# Mutating a minibinder against an archaeal nucleotidyl transferase domain-containing protein

Target sequence: MREWSAIILAGGKGSRLMPLTSLIPKPLVKVTNKAMVDYSIAHLIFADIKHIILALAYMGQELKEYVEKIWTPDKLGDVELECVIQESKGTADAYRLLTDNIDSEKIVVSMADIVTNLPMKAFMDFHSEKMGTATISMKTSESHTSQYGVVLLDQNRKIYLFLEKPAPMELYLSSMAQRTDLFLHTNIINTGIYCFNKEIGSILQETGLMDFGGEVFPYLLDNNYDLYGFVKNYYWLDCGNAQTYLWANWDLLRKYSWPITPNGEEYDGIYVVGVINSGQNVSIEKPSCFGEFVELHNRVKIKPLCSIGAHVQIGEDTVIEKSVIWDNVNIGAGCHIDSSIVCNNCDIGDNVVLHNAIVAPNSKISDDNQIRDKTLDLGTNI

Starting binder: MLKIKKEIYIDEDGDLILQLVPEGYDPDKYAVYFNFNTNVLYYYEGDELKPYPLSQSMINVLQMLR

Folding the sequences together gives this model.
Amino acid sequence: MREWSAIILAGGKGSRLMPLTSLIPKPLVKVTNKAMVDYSIAHLIFADIKHIILALAYMGQELKEYVEKIWTPDKLGDVELECVIQESKGTADAYRLLTDNIDSEKIVVSMADIVTNLPMKAFMDFHSEKMGTATISMKTSESHTSQYGVVLLDQNRKIYLFLEKPAPMELYLSSMAQRTDLFLHTNIINTGIYCFNKEIGSILQETGLMDFGGEVFPYLLDNNYDLYGFVKNYYWLDCGNAQTYLWANWDLLRKYSWPITPNGEEYDGIYVVGVINSGQNVSIEKPSCFGEFVELHNRVKIKPLCSIGAHVQIGEDTVIEKSVIWDNVNIGAGCHIDSSIVCNNCDIGDNVVLHNAIVAPNSKISDDNQIRDKTLDLGTNI
Amino acid sequence: MLKIKKEIYIDEDGDLILQLVPEGYDPDKYAVYFNFNTNVLYYYEGDELKPYPLSQSMINVLQMLR
Repeated sequence: MREWSAIILAGGKGSRLMPLTSLIPKPLVKVTNKAMVDYSIAHLIFADIKHIILALAYMGQELKEYVEKIWTPDKLGDVELECVIQESKGTADAYRLLTDNIDSEKIVVSMADIVTNLPMKAFMDFHSEKMGTATISMKTSESHTSQYGVVLLDQNRKIYLFLEKPAPMELYLSSMAQRTDLFLHTNIINTGIYCFNKEIGSILQETGLMDFGGEVFPYLLDNNYDLYGFVKNYYWLDCGNAQTYLWANWDLLRKYSWPITPNGEEYDGIYVVGVINSGQNVSIEKPSCFGEFVELHNRVKIKPLCSIGAHVQIGEDTVIEKSVIWDNVNIGAGCHIDSSIVCNNCDIGDNVVLHNAIVAPNSKISDDNQIRDKTLDLGTNI
Repeated sequence: MLKIKKEIYIDEDGDLILQLVPEGYDPDKYAVYFNFNTNVLYYYEGDELKPYPLSQSMINVLQMLR
């Protein structure tokens, strides 16, 4: 029996990140040339977890094929990585379906579409020290969120009340419970990262509960199981739209997520996979990252905060700044691309201006177009 | 920010009652009552007080206000 196993949940459709997810599931969307799921896997491997299970559903076969292609036996070493395609009715149901695959004392649960530098080893050690049934990773938000959680904690981080989606009456009552020895937090983000002791499996089988945040954690509290909240300052990213996706690329390039880094080898703030094939008088400013088989023609200027994918050709005199270019993109001469996202398999003509633009996959933009503050849908041809 | 007035008293049956009322609101319409002896919460639906179902964890937390 292992001490630790991990489960990465990858069942969501990612519809709020459209049009970026038109042809791929959210876990395969790349931030600084590395897929979100790859960050999740690496995070667990860095924490010395030797058994990792991906619970796949939406576009599960495509996600499985990607993971098996990227995470070869050579990369994994002694790490066992399993992909299980299953239909589940919630996060806890996904766990329950994997009961026969889990043979460990303790389990980490995380999400395939979250990028974080949460100190995973410290989180696991905290769980082991507290000896609780579950430990919830927490982040306090000082700004608006789409969802407010409520947690009542003592000084030892024991949870007395956990409400992921409080009804108005519940929020009202919980505000009254604040004391000098118990602190109420009303701006808690459920990060989707948990530790459990193995008995959680029996509890899920017996109760049939479907969702961790909305059902399991309340049940555990109601039945006198011990729950703890792990509260630390760390980077945590759940991309909710194209704007936050663009910011995420800038964050990683700026090293706000350290020790998580962009794909590629770093040369003074510039990350490169393989080599860049460049013409004369090309300028590349840090920070930026480049995938394999990138071709930069004469006098191209890559200004800061650019993430450029694989098989990208950029024509002479083009300037790119604060932008994300995916794979298999051709960009003509004399373009100016700023604060924009260009998805896979796009063909951008000469003298095109993109400013705060989103170009969905398989699009073609003819010469001399100017696109500002606009989203072009899948396969647009203008 | 809405401030809430809370009072604890003993009712005619000898039960310990927590009353919660948002400041500036009519208690006869907006008060919420928790009975520490029975663990039942009451709230107004129209003119009538009705029981509101509570989880055990919320009951435990309200009991800590005693």

None of these binders was made or assayed, so all structures and effects on binding are computed predictions.

## Step 1: M64K

M64K, in the binder's helix, was predicted to weaken binding. Met64 had rested against target Tyr160 and Leu182, with a backbone hydrogen bond to Arg179. The lysine variant could not be placed reliably on the target. A positive charge probably suited these hydrophobic neighbours poorly, especially near an arginine, and the starting design remained the running best.

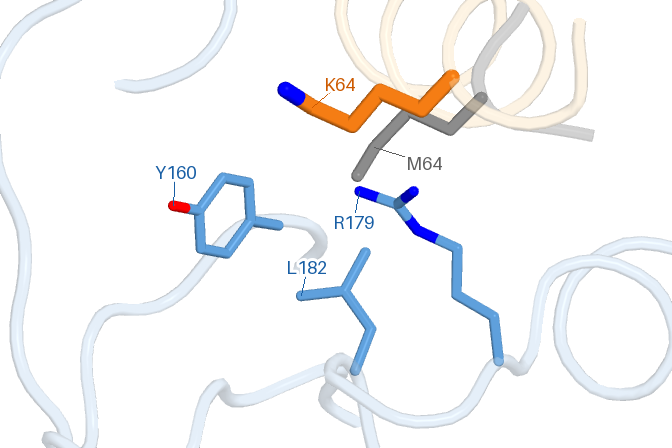
M64K beside target Tyr160, Arg179 and Leu182, with the old side chain gray, the new one orange and target residues blue. These views use one predicted model apiece and draw its polar contacts as dashes; the text follows the consensus of the predictions, so the two can differ.

## Step 2: L65V

Predicted binding was about the same with L65V, near the end of the binder's helix. Leu65 had leaned on target Met176, whereas the shorter valine only grazed Met176, Ala177 and Arg179. Leucine's extra reach apparently contributed little, but with no gain, valine was not kept.

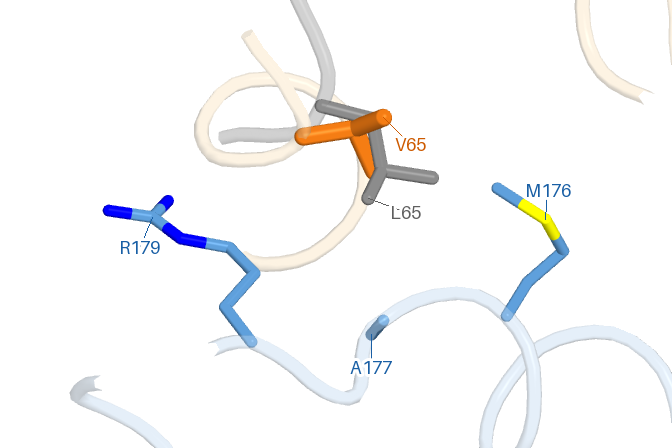
L65V with target Met176, Ala177 and Arg179.

## Step 3: Y52I

The loop mutation Y52I was predicted to weaken binding sharply and was discarded. Binder Tyr52 had lain against target Met169, and with isoleucine no dependable complex emerged. Aromatic rings pair well with methionine, so a shorter, branched side chain may have been a poor substitute despite being hydrophobic.

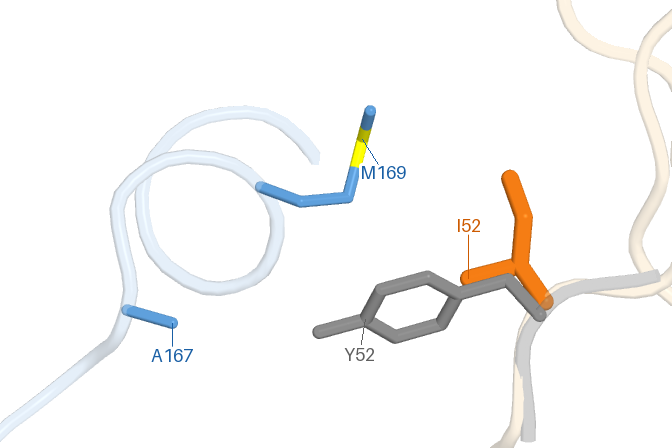
Y52I with target Ala167 and Met169.

## Step 4: Q63N

Q63N made no appreciable difference to predicted binding. Neither amide side chain kept steady contact with the target from this position in the binder's helix, which likely explains the tolerance. Nearby, binder Val61 picked up a contact with target Leu161, without evident benefit. Gln63 stayed.

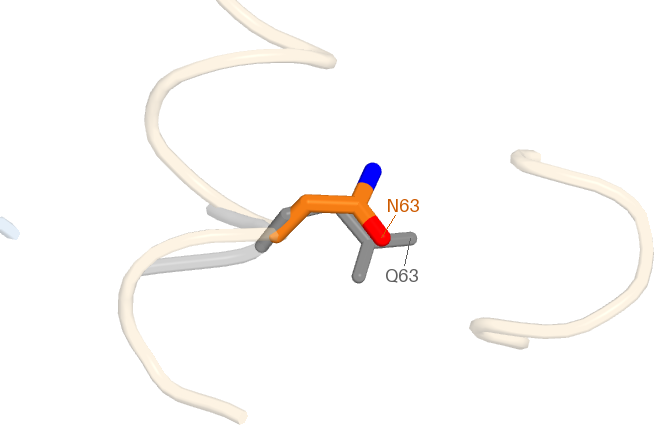
Q63N, with no target residue near enough to draw.

## Step 5: L65H

With L65H, predicted binding again held roughly level. Histidine traded leucine's contact with target Met176 for a hydrogen bond to the Ala177 backbone and packing against Arg179. Meanwhile, binder Val32 and Leu41 lost touch with target Met169, and binder Met58 with target Glu170. Gains and losses may have cancelled, although the valine result also suggested an undemanding position. Leucine was retained.

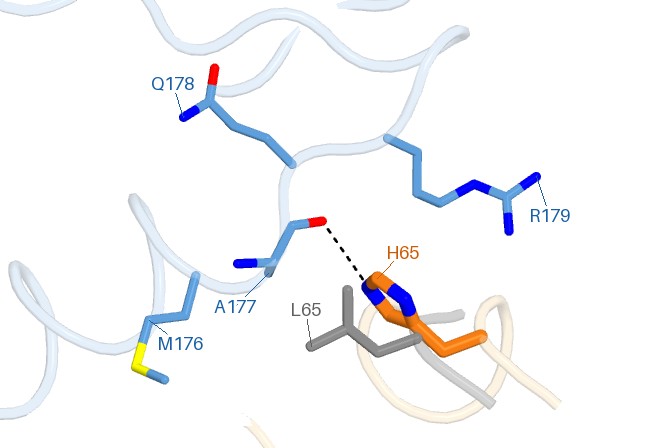
L65H with target Met176, Ala177, Gln178 and Arg179.

## Step 6: L62A

Shortening a side chain in the binder's helix with L62A was predicted to weaken binding, so it was not adopted. Leu62 had met target Leu173 in a hydrophobic pairing, and the alanine variant had no trustworthy placement. A methyl group was probably too small to fill the space leucine left.

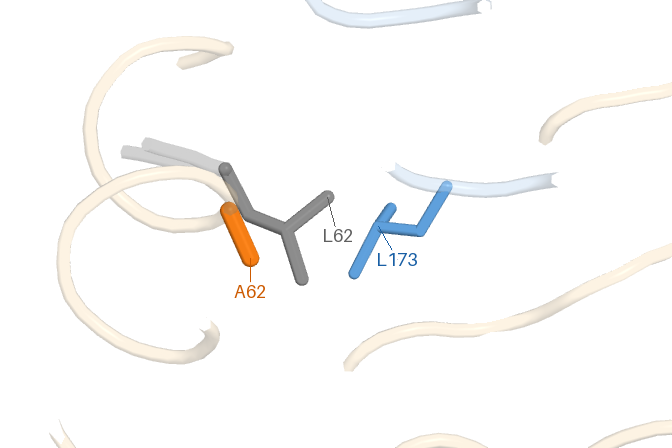
L62A with target Leu173.

## Step 7: I4M

I4M, in the binder's first strand, was predicted to leave binding essentially unchanged. Ile4 had touched both Tyr172 and Met176 on the target, while methionine kept only Met176. This position seemed able to use either hydrophobic shape, and isoleucine remained.

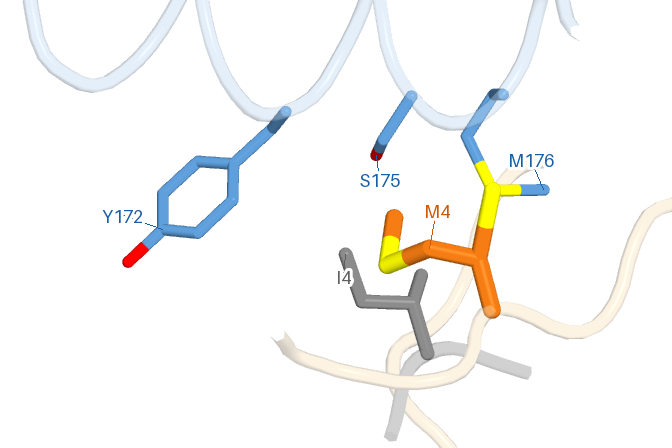
I4M with target Tyr172, Ser175 and Met176.

## Step 8: S57L

Weaker binding was predicted for S57L, early in the binder's helix. Ser57 had hydrogen-bonded to target Asp222 through both its backbone and its side chain. With leucine, the binder's position became uncertain. Losing the hydroxyl and putting hydrophobic bulk beside a carboxylate could both have hurt, so the starting design was still the running best.

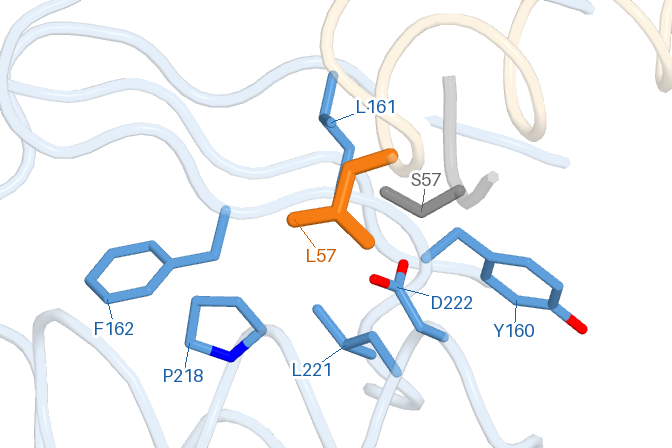
S57L with nearby target residues, including Leu161, Leu221 and Asp222.

## Step 9: L20G

L20G, in the binder's second strand, was predicted to strengthen binding greatly and became the running best. Leu20 had pressed against target Tyr172 and Met176 and made a backbone hydrogen bond to Tyr172. Glycine merely brushed Met176.

The gains appeared on the neighbouring strand, where binder Ile4 reached target Ser175 and binder Lys6 formed hydrogen bonds to the backbone of target Met176 and Gln178. Binder Leu41 and Met58 gave up their contacts with target Met169 and Glu170, respectively. A plausible reading is that leucine had acted as a spacer, and removing it let the target helix settle closer to the binder's sheet.

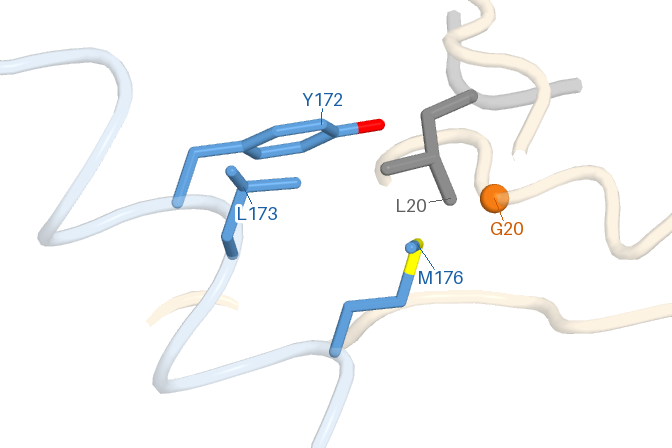
L20G with target Tyr172, Leu173 and Met176.

## Step 10: L62M

Added to the glycine design, L62M was predicted to weaken binding substantially. Binder Leu62 now only skimmed target Met176, whereas methionine packed against target Leu173 and the binder shifted.

Binder Lys6 gained a contact with target Tyr172, and the two contacts lost in step 9 returned. However, binder Leu2 left target Tyr172, binder Ile4 left target Ser175, and Lys6 lost its hydrogen bond to the target's Met176 backbone. The longer side chain seemed to undo part of the new fit, and it was dropped.

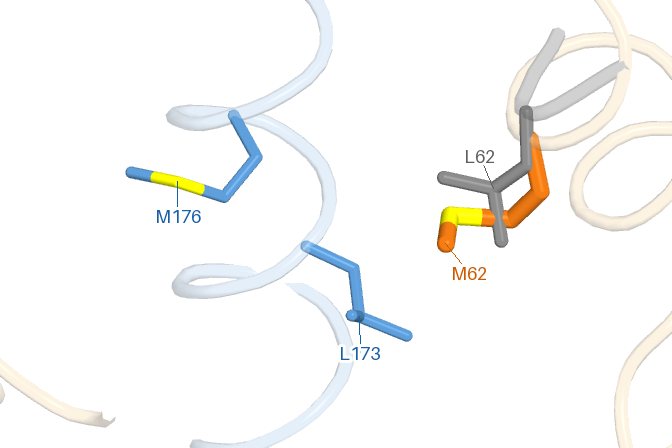
L62M with target Leu173 and Met176.

## Step 11: L41K

A large loss of predicted binding followed L41K, in the binder's fourth strand. Leu41 had sat against target Leu173, and the lysine variant yielded no credible complex. Burying a charge against leucine, with no partner to offset it, was the likely cost. The L20G design remained the running best.

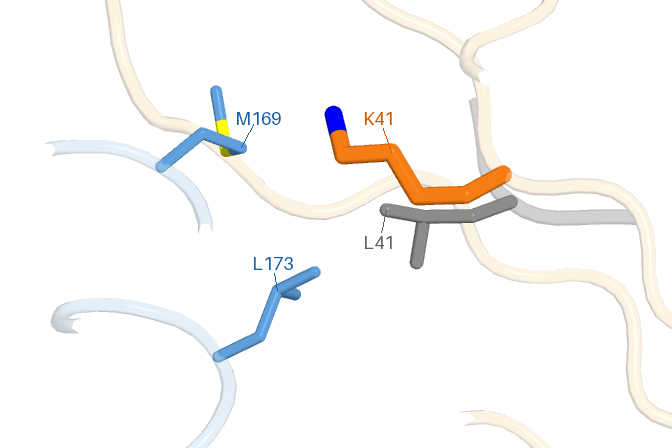
L41K with target Met169 and Leu173.

## Step 12: Y25K

Y25K, in a binder loop, was predicted to strengthen binding and joined L20G in the running best. Neither tyrosine nor lysine made lasting contact with the target, so the contacts did not explain the improvement. An indirect effect on the loop's shape or the binder's charge was possible.

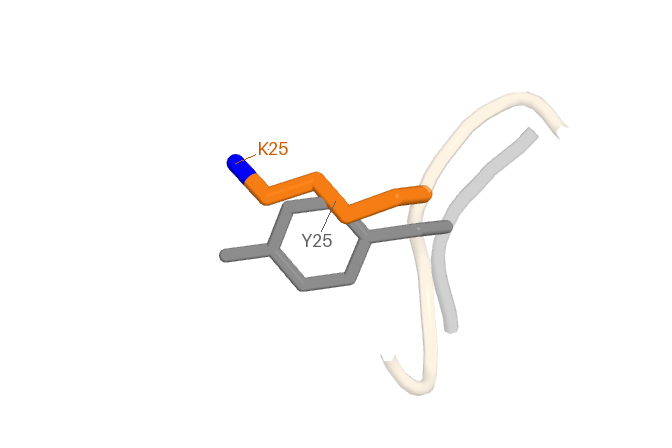
Y25K, with no target residue close enough to show.

## Step 13: V32N

On the L20G/Y25K design, V32N was predicted to weaken binding. Val32, in the binder's third strand, had nestled among target Met169, Tyr172 and Met176. Asparagine kept the first two and added a hydrogen bond to Tyr172, but lost Met176. That bond probably could not repay the cost of placing a polar amide in a hydrophobic patch, and valine stayed.

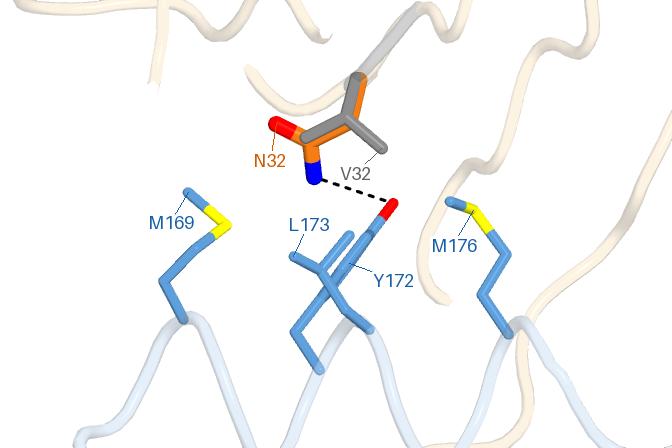
V32N with target Met169, Tyr172, Leu173 and Met176.

## Step 14: L62R

L62R was predicted to weaken binding severely and was rejected. Binder Leu62 had made only glancing contact with target Leu173, Met176 and Ala177, yet with arginine no reliable arrangement was found. Together with the alanine and methionine results, this suggested a space suited to leucine's size, shape and lack of charge, however light its contacts looked.

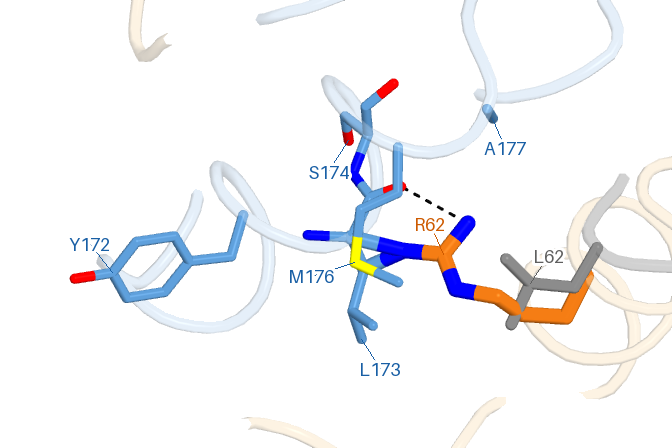
L62R with the target helix from Tyr172 to Ala177.

## Step 15: M1L

At the binder's N-terminus, M1L had little effect on predicted binding. Methionine and leucine both lay against target Leu184, so one hydrophobic side chain appeared to serve as well as the other. The running best kept Met1.

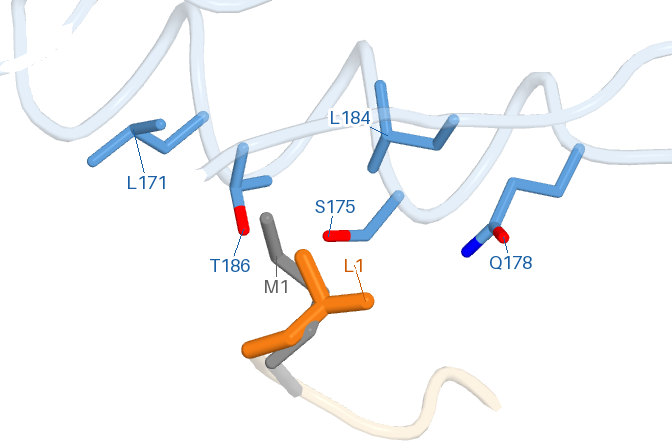
M1L with nearby target residues, including Ser175, Gln178 and Leu184.

## What this target wants from a binder

The best design overall was L20G/Y25K, predicted to bind far more strongly than the starting binder and with a confidently modelled interface.

Final binder: MLKIKKEIYIDEDGDLILQGVPEGKDPDKYAVYFNFNTNVLYYYEGDELKPYPLSQSMINVLQMLR

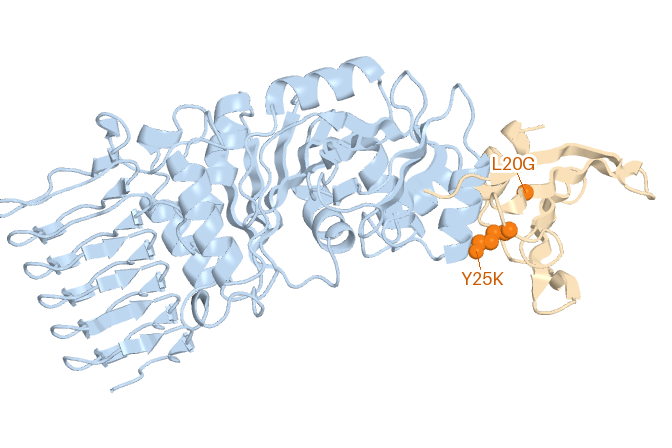
The whole final complex, with the target pale blue, the binder pale orange and the changed positions as orange spheres.

The predictions favored a close, mostly hydrophobic fit around the target helix bearing Met169, Tyr172, Leu173 and Met176. On the binder, that meant an aromatic ring at 52, valine at 32, and leucine at 41 and 62. Glycine at 20 appeared to make room, allowing binder Lys6 to bond to the target backbone. In the final model, Gly20 also made the backbone hydrogen bond to target Tyr172 seen earlier with leucine.

Along the binder's helix, the predictions preferred Met64 against target Tyr160 and Leu182, and small, polar Ser57 at target Asp222. Binder Met58 and Val61 covered target Leu161 and its neighbours, though neither was varied. Positions 1, 4, 63 and 65 tolerated the substitutions tried, and lysine was favored at 25 for unclear reasons.

The changes to avoid, by these predictions, were charge at binder positions 41, 62 or 64, a polar amide at 32, and hydrophobic bulk at 20 or 57. Loss of the ring at 52 was also disfavored, as was either shortening or lengthening Leu62.